# Side-chain substitutions in a minibinder against a Nocardia monooxygenase

A helical histidine marked the site on the target, an antibiotic biosynthesis monooxygenase from Nocardia. It formed a hydrogen bond with the backbone of the binder's last residue, beside a nonpolar pocket lined by the target's helices and strands. All structures described here were modeled, and the effects on binding are estimates from those models that no experiment has tested.

Target sequence: MTNLVVVARVSATPADADELERRLRLLSDASKTEPGCLEYEVFRSSEHPERFVSIEKYTDADAFAAHRETEHFHSIGLAQVIPMLATRDIQVYPADSRLG

Starting minibinder, 83 residues: SIVEEAIRTLESMLRKGYLPPAVFSMLRHLAEKYGERFERYRERILEEIEGMSVSEAYDYLKEFFREEGDEEIAEEFENFYSI

Structure prediction before any mutation:
Amino acid sequence: MTNLVVVARVSATPADADELERRLRLLSDASKTEPGCLEYEVFRSSEHPERFVSIEKYTDADAFAAHRETEHFHSIGLAQVIPMLATRDIQVYPADSRLG
Amino acid sequence: SIVEEAIRTLESMLRKGYLPPAVFSMLRHLAEKYGERFERYRERILEEIEGMSVSEAYDYLKEFFREEGDEEIAEEFENFYSI
């Protein structure tokens, strides 16, 4: 099975940026408890502090599907993070497709 | 056009508070990407989704597209909010 890498680019309004960071940290901390979540790191842009990216890695597609079924994905992701986003662009890649 | 009318309807629902902004953004994305193919579902979806939270709408739409058998739209929807 091929590992999946997720790159989720999200932003909030400048007024909401610090709160988005706090909610993303909650989601990240909870997601790391999943057996199929190999990596989950959240980065805040230095040039555009209202913009964030999460870099996530799951063992396979089944693990990524399980992530979407967790209590924390619903209670933190869907209920707290997603509703406050100004922009989002979420891309999912099979790790085997890397050229380096 | 049919897509432009669908988007105006979604914008009206957003202004009236019937859709969370995240649900509006997702439905607009699907309407723009799939056009008439999305339109065959739009009225049925809008009848059910009014007043739902983001979590409720996510669960509803995930099941809806799977039951319709449109795997491409189902996958696009599921990936749209997978953070």

The starting binder met the target mainly through its fourth and fifth helices and a short tail. On helix 4, V54 and Y58 lay against a patch formed by target F73, L78 and P83, while K62 paired with target E69. On helix 5, E78 paired with target R68, and F80 and Y81 rested on target R88. The terminal I83 bonded to the histidine, target H67, and placed its side chain among target A8, L27, V81 and I90. Each round was built on and compared with the template, the best design up to that point.

1. N79D replaced a helix 5 asparagine that only brushed target F64, R68 and I90. Predicted affinity fell sharply, and the template was kept. The variant could not be placed reliably on the target. Because aspartate nearly matches asparagine in shape, the likely cost was bringing a charge close to the nonpolar target F64 and I90.

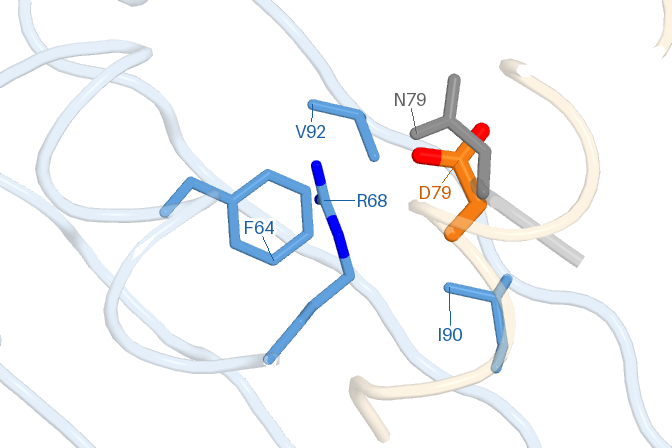
N79D overlaid on the template's pose near target F64, R68, I90 and V92, with the old side chain gray, the new one orange and target residues blue. The close-ups each come from a single predicted structure, whose polar contacts are dashed; a bond that most other predictions lack is treated as absent in the text.

2. V54S+D59Q altered helix 4, where V54 sat against target L78 and P83 and D59 grazed target H74. The pair ranked lower and was set aside. No dependable binding mode emerged. Serine plausibly gave up the valine's hydrophobic contact, although the two effects could not be separated.

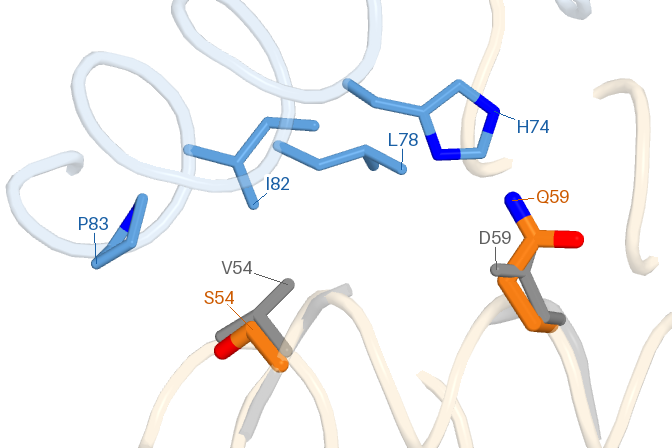
V54S+D59Q overlaid on the template's pose, with target H74, L78, I82 and P83.

3. D59N+S82L changed the same aspartate near target H74, together with the tail serine that nestled against target F64 and R68. The combination was predicted to destabilize the complex severely, and its orientation was uncertain. Leucine may have been too bulky for the serine's place, but the loss of charge at binder position 59 could also have mattered.

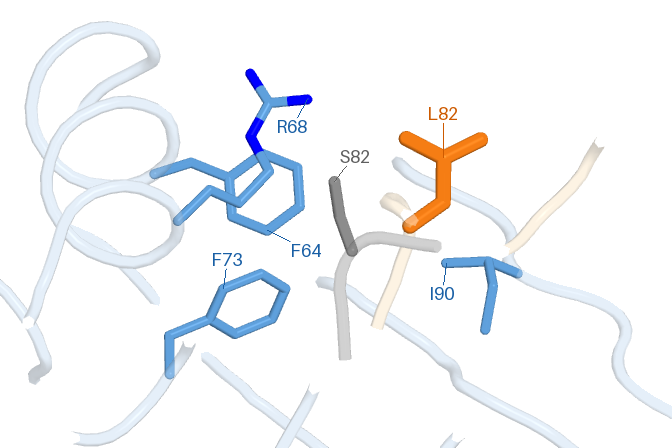
S82L beside target F64, R68, F73 and I90.

4. Y58F removed the hydroxyl from the helix 4 tyrosine that leaned on target F73 and L78. The variant ranked far lower, so the starting design remained the template. The model gave no trustworthy arrangement of the two chains, and the tyrosine's contacts, which included no hydrogen bond to the target, did not explain so large an effect.

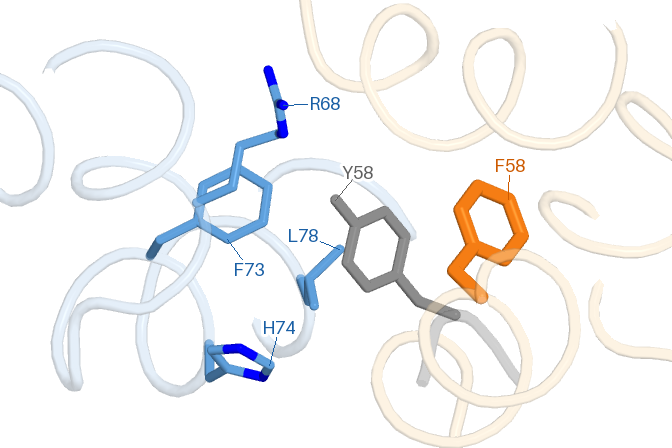
Y58F overlaid on the template's pose, with target R68, F73, H74 and L78.

5. S55P put proline in place of a helix 4 serine that lightly touched target H74 and L78. Predicted affinity rose, and the variant became the template. P55 fitted against target L78 and A79, suggesting that its nonpolar ring covered this patch better than a hydroxyl could. Elsewhere, binder I83 traded target V81 and I90 for V10, and binder Y81 lost its contact with target R88.

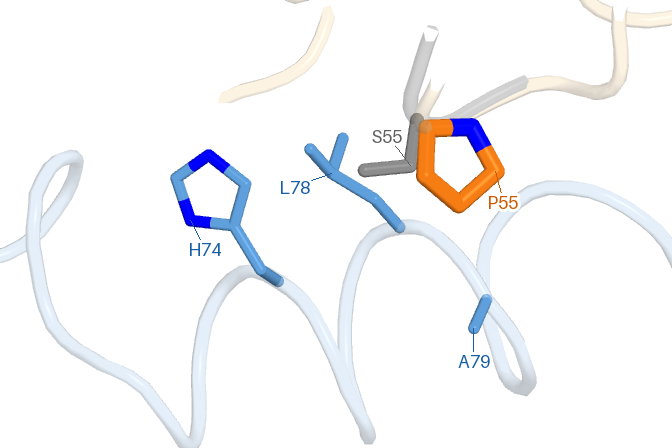
S55P beside target H74, L78 and A79.

6. A22K+Y58H exchanged a helix 2 alanine at the fringe of target I82 and the tyrosine lying on target F73 and L78. It was predicted to diminish binding greatly and was discarded. No reliable contacts could be assigned. Both new side chains were more polar and may have suited their hydrophobic neighbors poorly, but neither was tested alone.

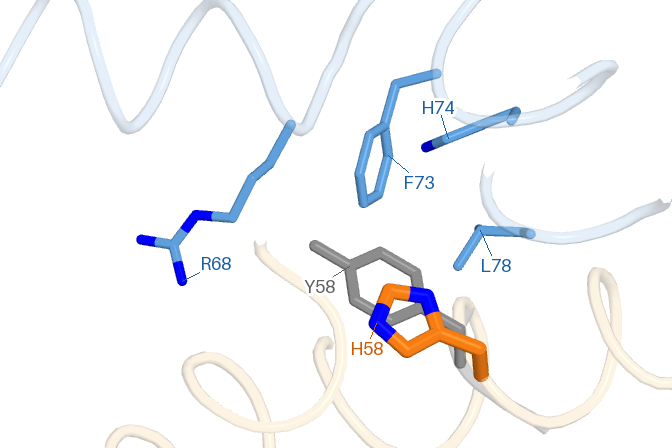
Y58H with target R68, F73, H74 and L78.

7. N79I+Y81F modified helix 5, where N79 skimmed target F64, R68 and I90 and Y81 now rested on target L78 and I82. The pair was predicted to boost binding strongly, and both substitutions joined P55 in the template. F81 kept the tyrosine's partners, while I79 made only glancing contacts, now extending to target R88 and V92. Binder I83 returned from target V10 to V81. Removing an amide and a hydroxyl probably made this face cheaper to withdraw from water, though the share of each substitution was unknown.

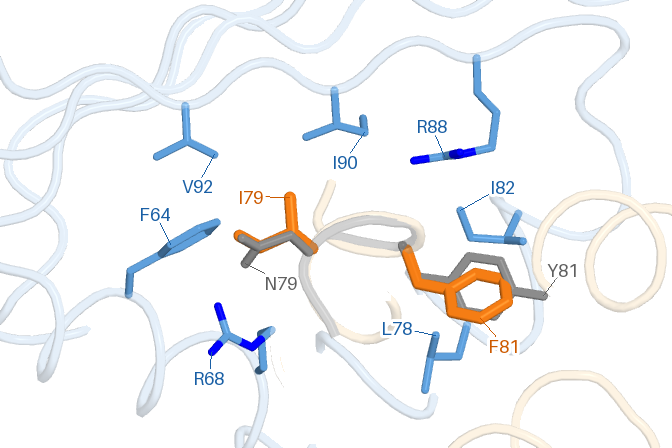
N79I+Y81F among target F64, R68, L78, I82, R88, I90 and V92.

8. I79L moved the branch point of the side chain that loosely bordered target F64, R68, R88, I90 and V92. Predicted affinity was essentially unchanged, and I79 stayed. Leucine settled against target F64 and binder A22 closed on target I82, while binder E78 lost its close packing with target R68. The position apparently accepted either aliphatic shape.

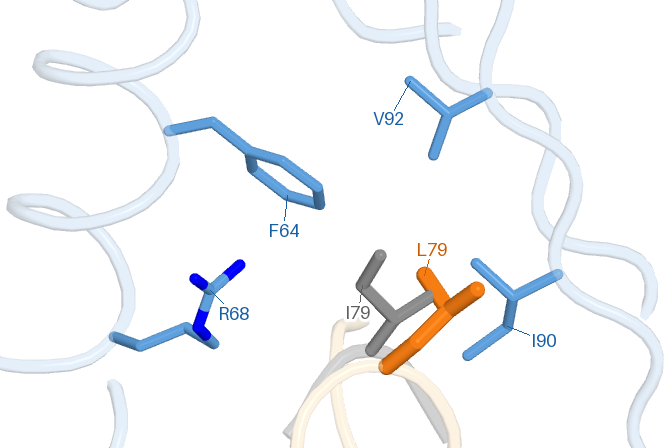
I79L with target F64, R68, I90 and V92.

9. E78G deleted the helix 5 side chain that lay along target R68 and formed a salt bridge with it. The variant ranked level with the template and was not adopted. Glycine scarcely reached the arginine, while binder K62 and I79 drew closer to target E69 and V92, respectively. Either these contacts compensated or the salt bridge was worth little, as is common for ion pairs exposed to water.

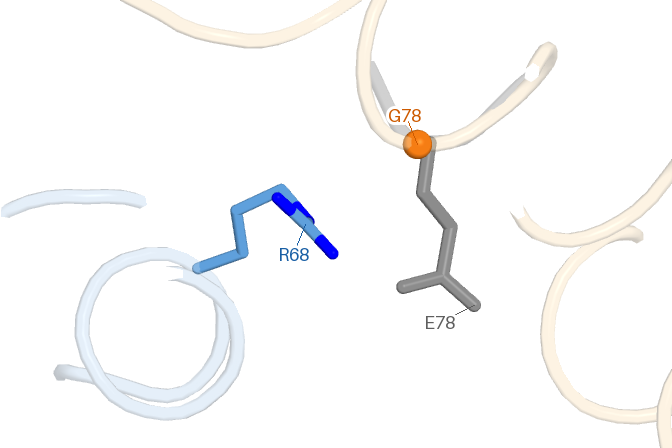
E78G beside target R68.

10. Y58F was tried again, now alongside P55, I79 and F81, with the tyrosine still lying on target F73 and L78. This time the predicted stability of the complex hardly changed, and Y58 was retained. Phenylalanine kept both partners and added target R68, while binder I79 gained packing against target V92. The hydroxyl thus seemed dispensable here. The contrast with round 4 suggested that the improved interface could absorb a change that the starting one could not.

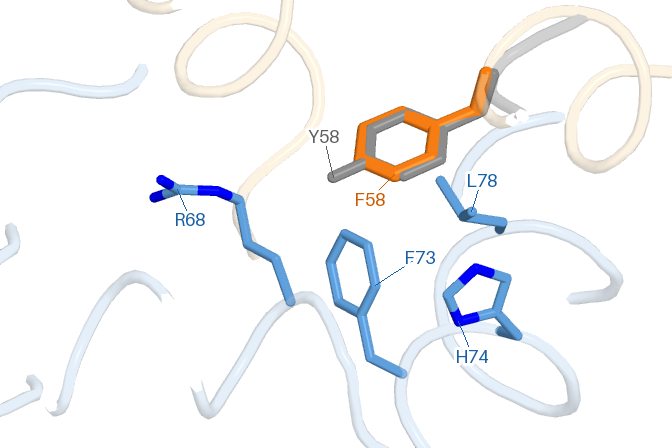
Y58F with target R68, F73, H74 and L78.

11. F80E+I83Y replaced two residues near the binder's C terminus. F80 lay against target R88 and hydrogen-bonded to it through the backbone, while I83 sat among target L27, G77, V81 and I82 and held its backbone bond to H67. Predicted affinity fell steeply. The binder shifted to another pose, with E80 merely grazing target A79 and Y83 grazing target E71. Tyrosine may have overfilled the pocket, and glutamate lacked a flat ring to lay against the arginine, so either could have been responsible.

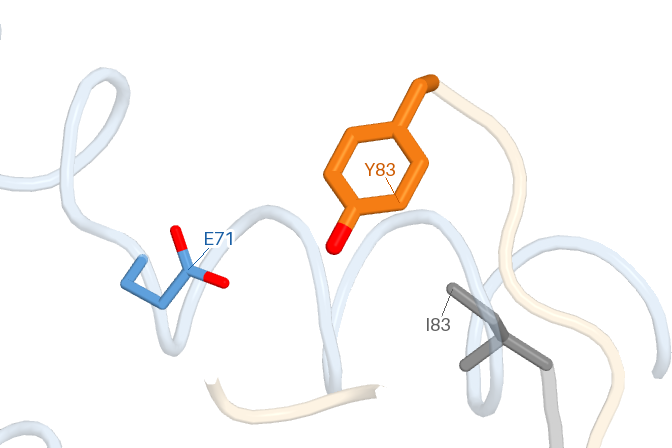
I83Y near target E71, with the template binder overlaid on the new pose.

12. I83K, on its own, put a charged side chain on the residue that occupied the pocket of target L27, G77, V81 and I82. The design ranked far lower. The binder again took a different pose, and the lysine found no lasting partner on the target. The cost of burying a charge among nonpolar groups was the likely cause, which pointed to the terminal isoleucine as an anchor.

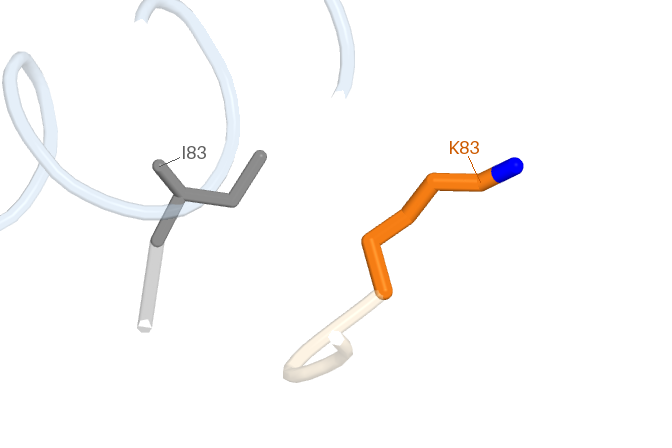
I83K with the template binder overlaid on the new pose and no target residue near enough to draw.

13. A22S+V54L added a hydroxyl to the alanine at the edge of target I82 and enlarged the valine seated on target L78, I82 and P83. Together they were predicted to destabilize the complex markedly. L54 kept target L78 and I82 but lost P83, S22 only brushed target I82 and R88, and binder I83 parted from target V81. Leucine may have fitted the valine's niche poorly despite being hydrophobic, although the serine could have contributed.

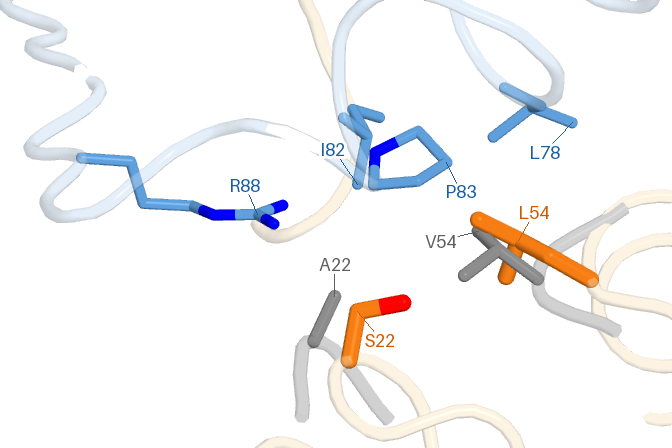
A22S+V54L with target L78, I82, P83 and R88.

14. Y58D swapped the ring spanning target F73 and L78 for a short carboxylate. Binding was predicted to diminish sharply. D58 still met target L78 but no longer F73, and binder D59 lost a hydrogen bond to target H74, though binder A22 gained contact with target I82. Since phenylalanine had been tolerated in this same template, the aromatic ring appeared to be what mattered here.

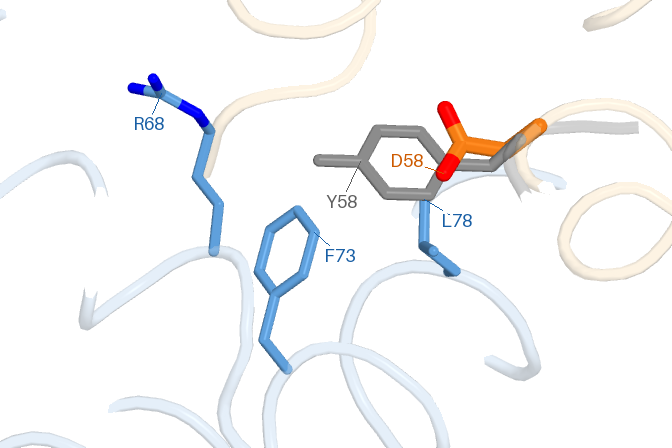
Y58D beside target R68, F73 and L78.

15. P55A+I83Y changed the proline then lying against target H74, L78 and A79, along with the isoleucine in the pocket by target L27 and V81. The variant ranked far below the template and had no well-defined placement. I83Y had now appeared in two large losses, consistent with a pocket too tight for tyrosine, but each time it came with another substitution.

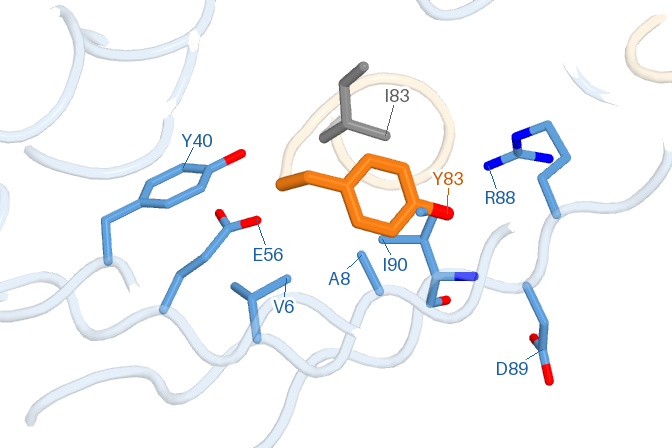
I83Y overlaid on the template's pose, with target V6, A8, Y40, E56, R88, D89 and I90.

16. P55M+E78D replaced the proline on target H74, L78 and A79 with a flexible chain and shortened the glutamate paired with target R68. A large fall in predicted affinity followed, leaving the round 7 template in place. Both new residues kept their predecessors' partners, including the salt bridge. However, binder V54 and F81 lost their packing on target L78, and binder I83 moved from target V81 to V10 and L24. One or both substitutions may have reseated the binder slightly, loosening its hold on the hydrophobic patch.

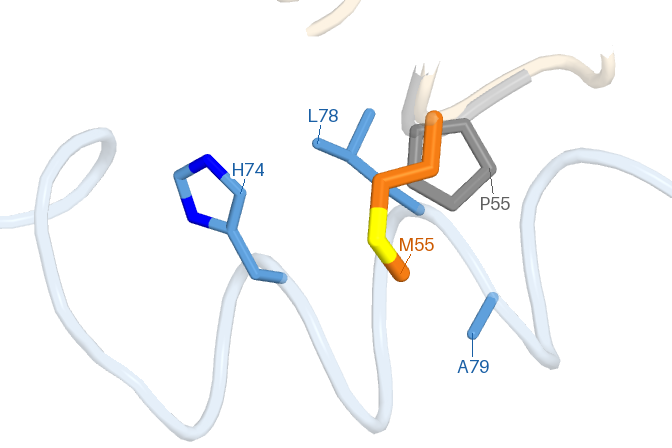
P55M beside target H74, L78 and A79.

17. E47R+E78M reversed the charge of a helix 3 residue that had no persistent target contact and replaced the glutamate bridged to target R68. The pair was predicted to stabilize the complex and became the template. M78 lay along target R68, binder E75 took over the salt bridge, and binder A22 settled against target I82. The arginine thus had both a nonpolar neighbor and a countercharge, a plausible source of the gain. R47 still had no regular partner on the target, but an indirect effect could not be excluded.

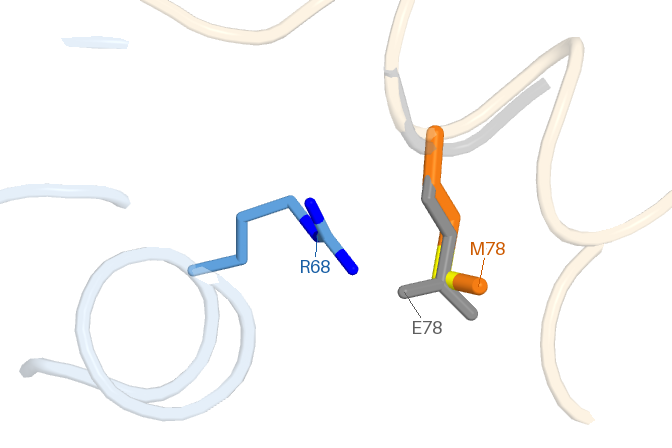
E78M beside target R68.

The round 17 design was the best overall. It carried E47R+S55P+E78M+N79I+Y81F, ranked far higher than the starting binder and had a confidently predicted interface.

Final sequence: SIVEEAIRTLESMLRKGYLPPAVFSMLRHLAEKYGERFERYRERILREIEGMSVPEAYDYLKEFFREEGDEEIAEEFMIFFSI

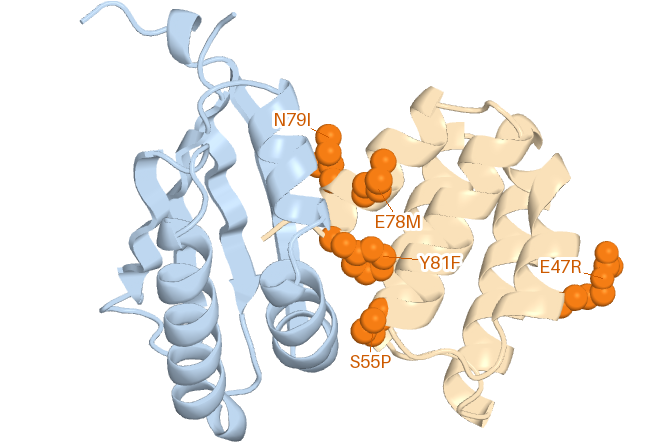
The whole final complex, with the target pale blue, the binder pale orange and the side chains that differ from the start as orange spheres.

The predictions favored a binder that covered the target's nonpolar surface with closely fitted side chains. At the binder's terminus they favored isoleucine 83, lodged against target L27, V81 and I82 with its backbone bonded to H67, and preceded by a small serine on target F64. On helix 4 they favored valine at 54, proline at 55 and an aromatic ring at 58, all gathered around target L78, with tyrosine the safer ring across templates. On helix 5 they favored isoleucine or leucine at 79, near target F64, I90 and V92. The best design also set F80 against target R88 and F81 against target L78 and I82, though neither position was varied alone.

Polar contacts completed the modeled interface, linking binder D59 to target H74, binder K62 to target E69 and binder E75 to target R68. Binder position 78 needed no charge and accommodated methionine. The predictions disfavored aspartate at binder positions 58 and 79 and lysine at 83. On the weaker evidence of paired substitutions, they also argued against enlarging residues 54, 82 or 83, replacing P55, or making positions 22, 54 or 80 polar.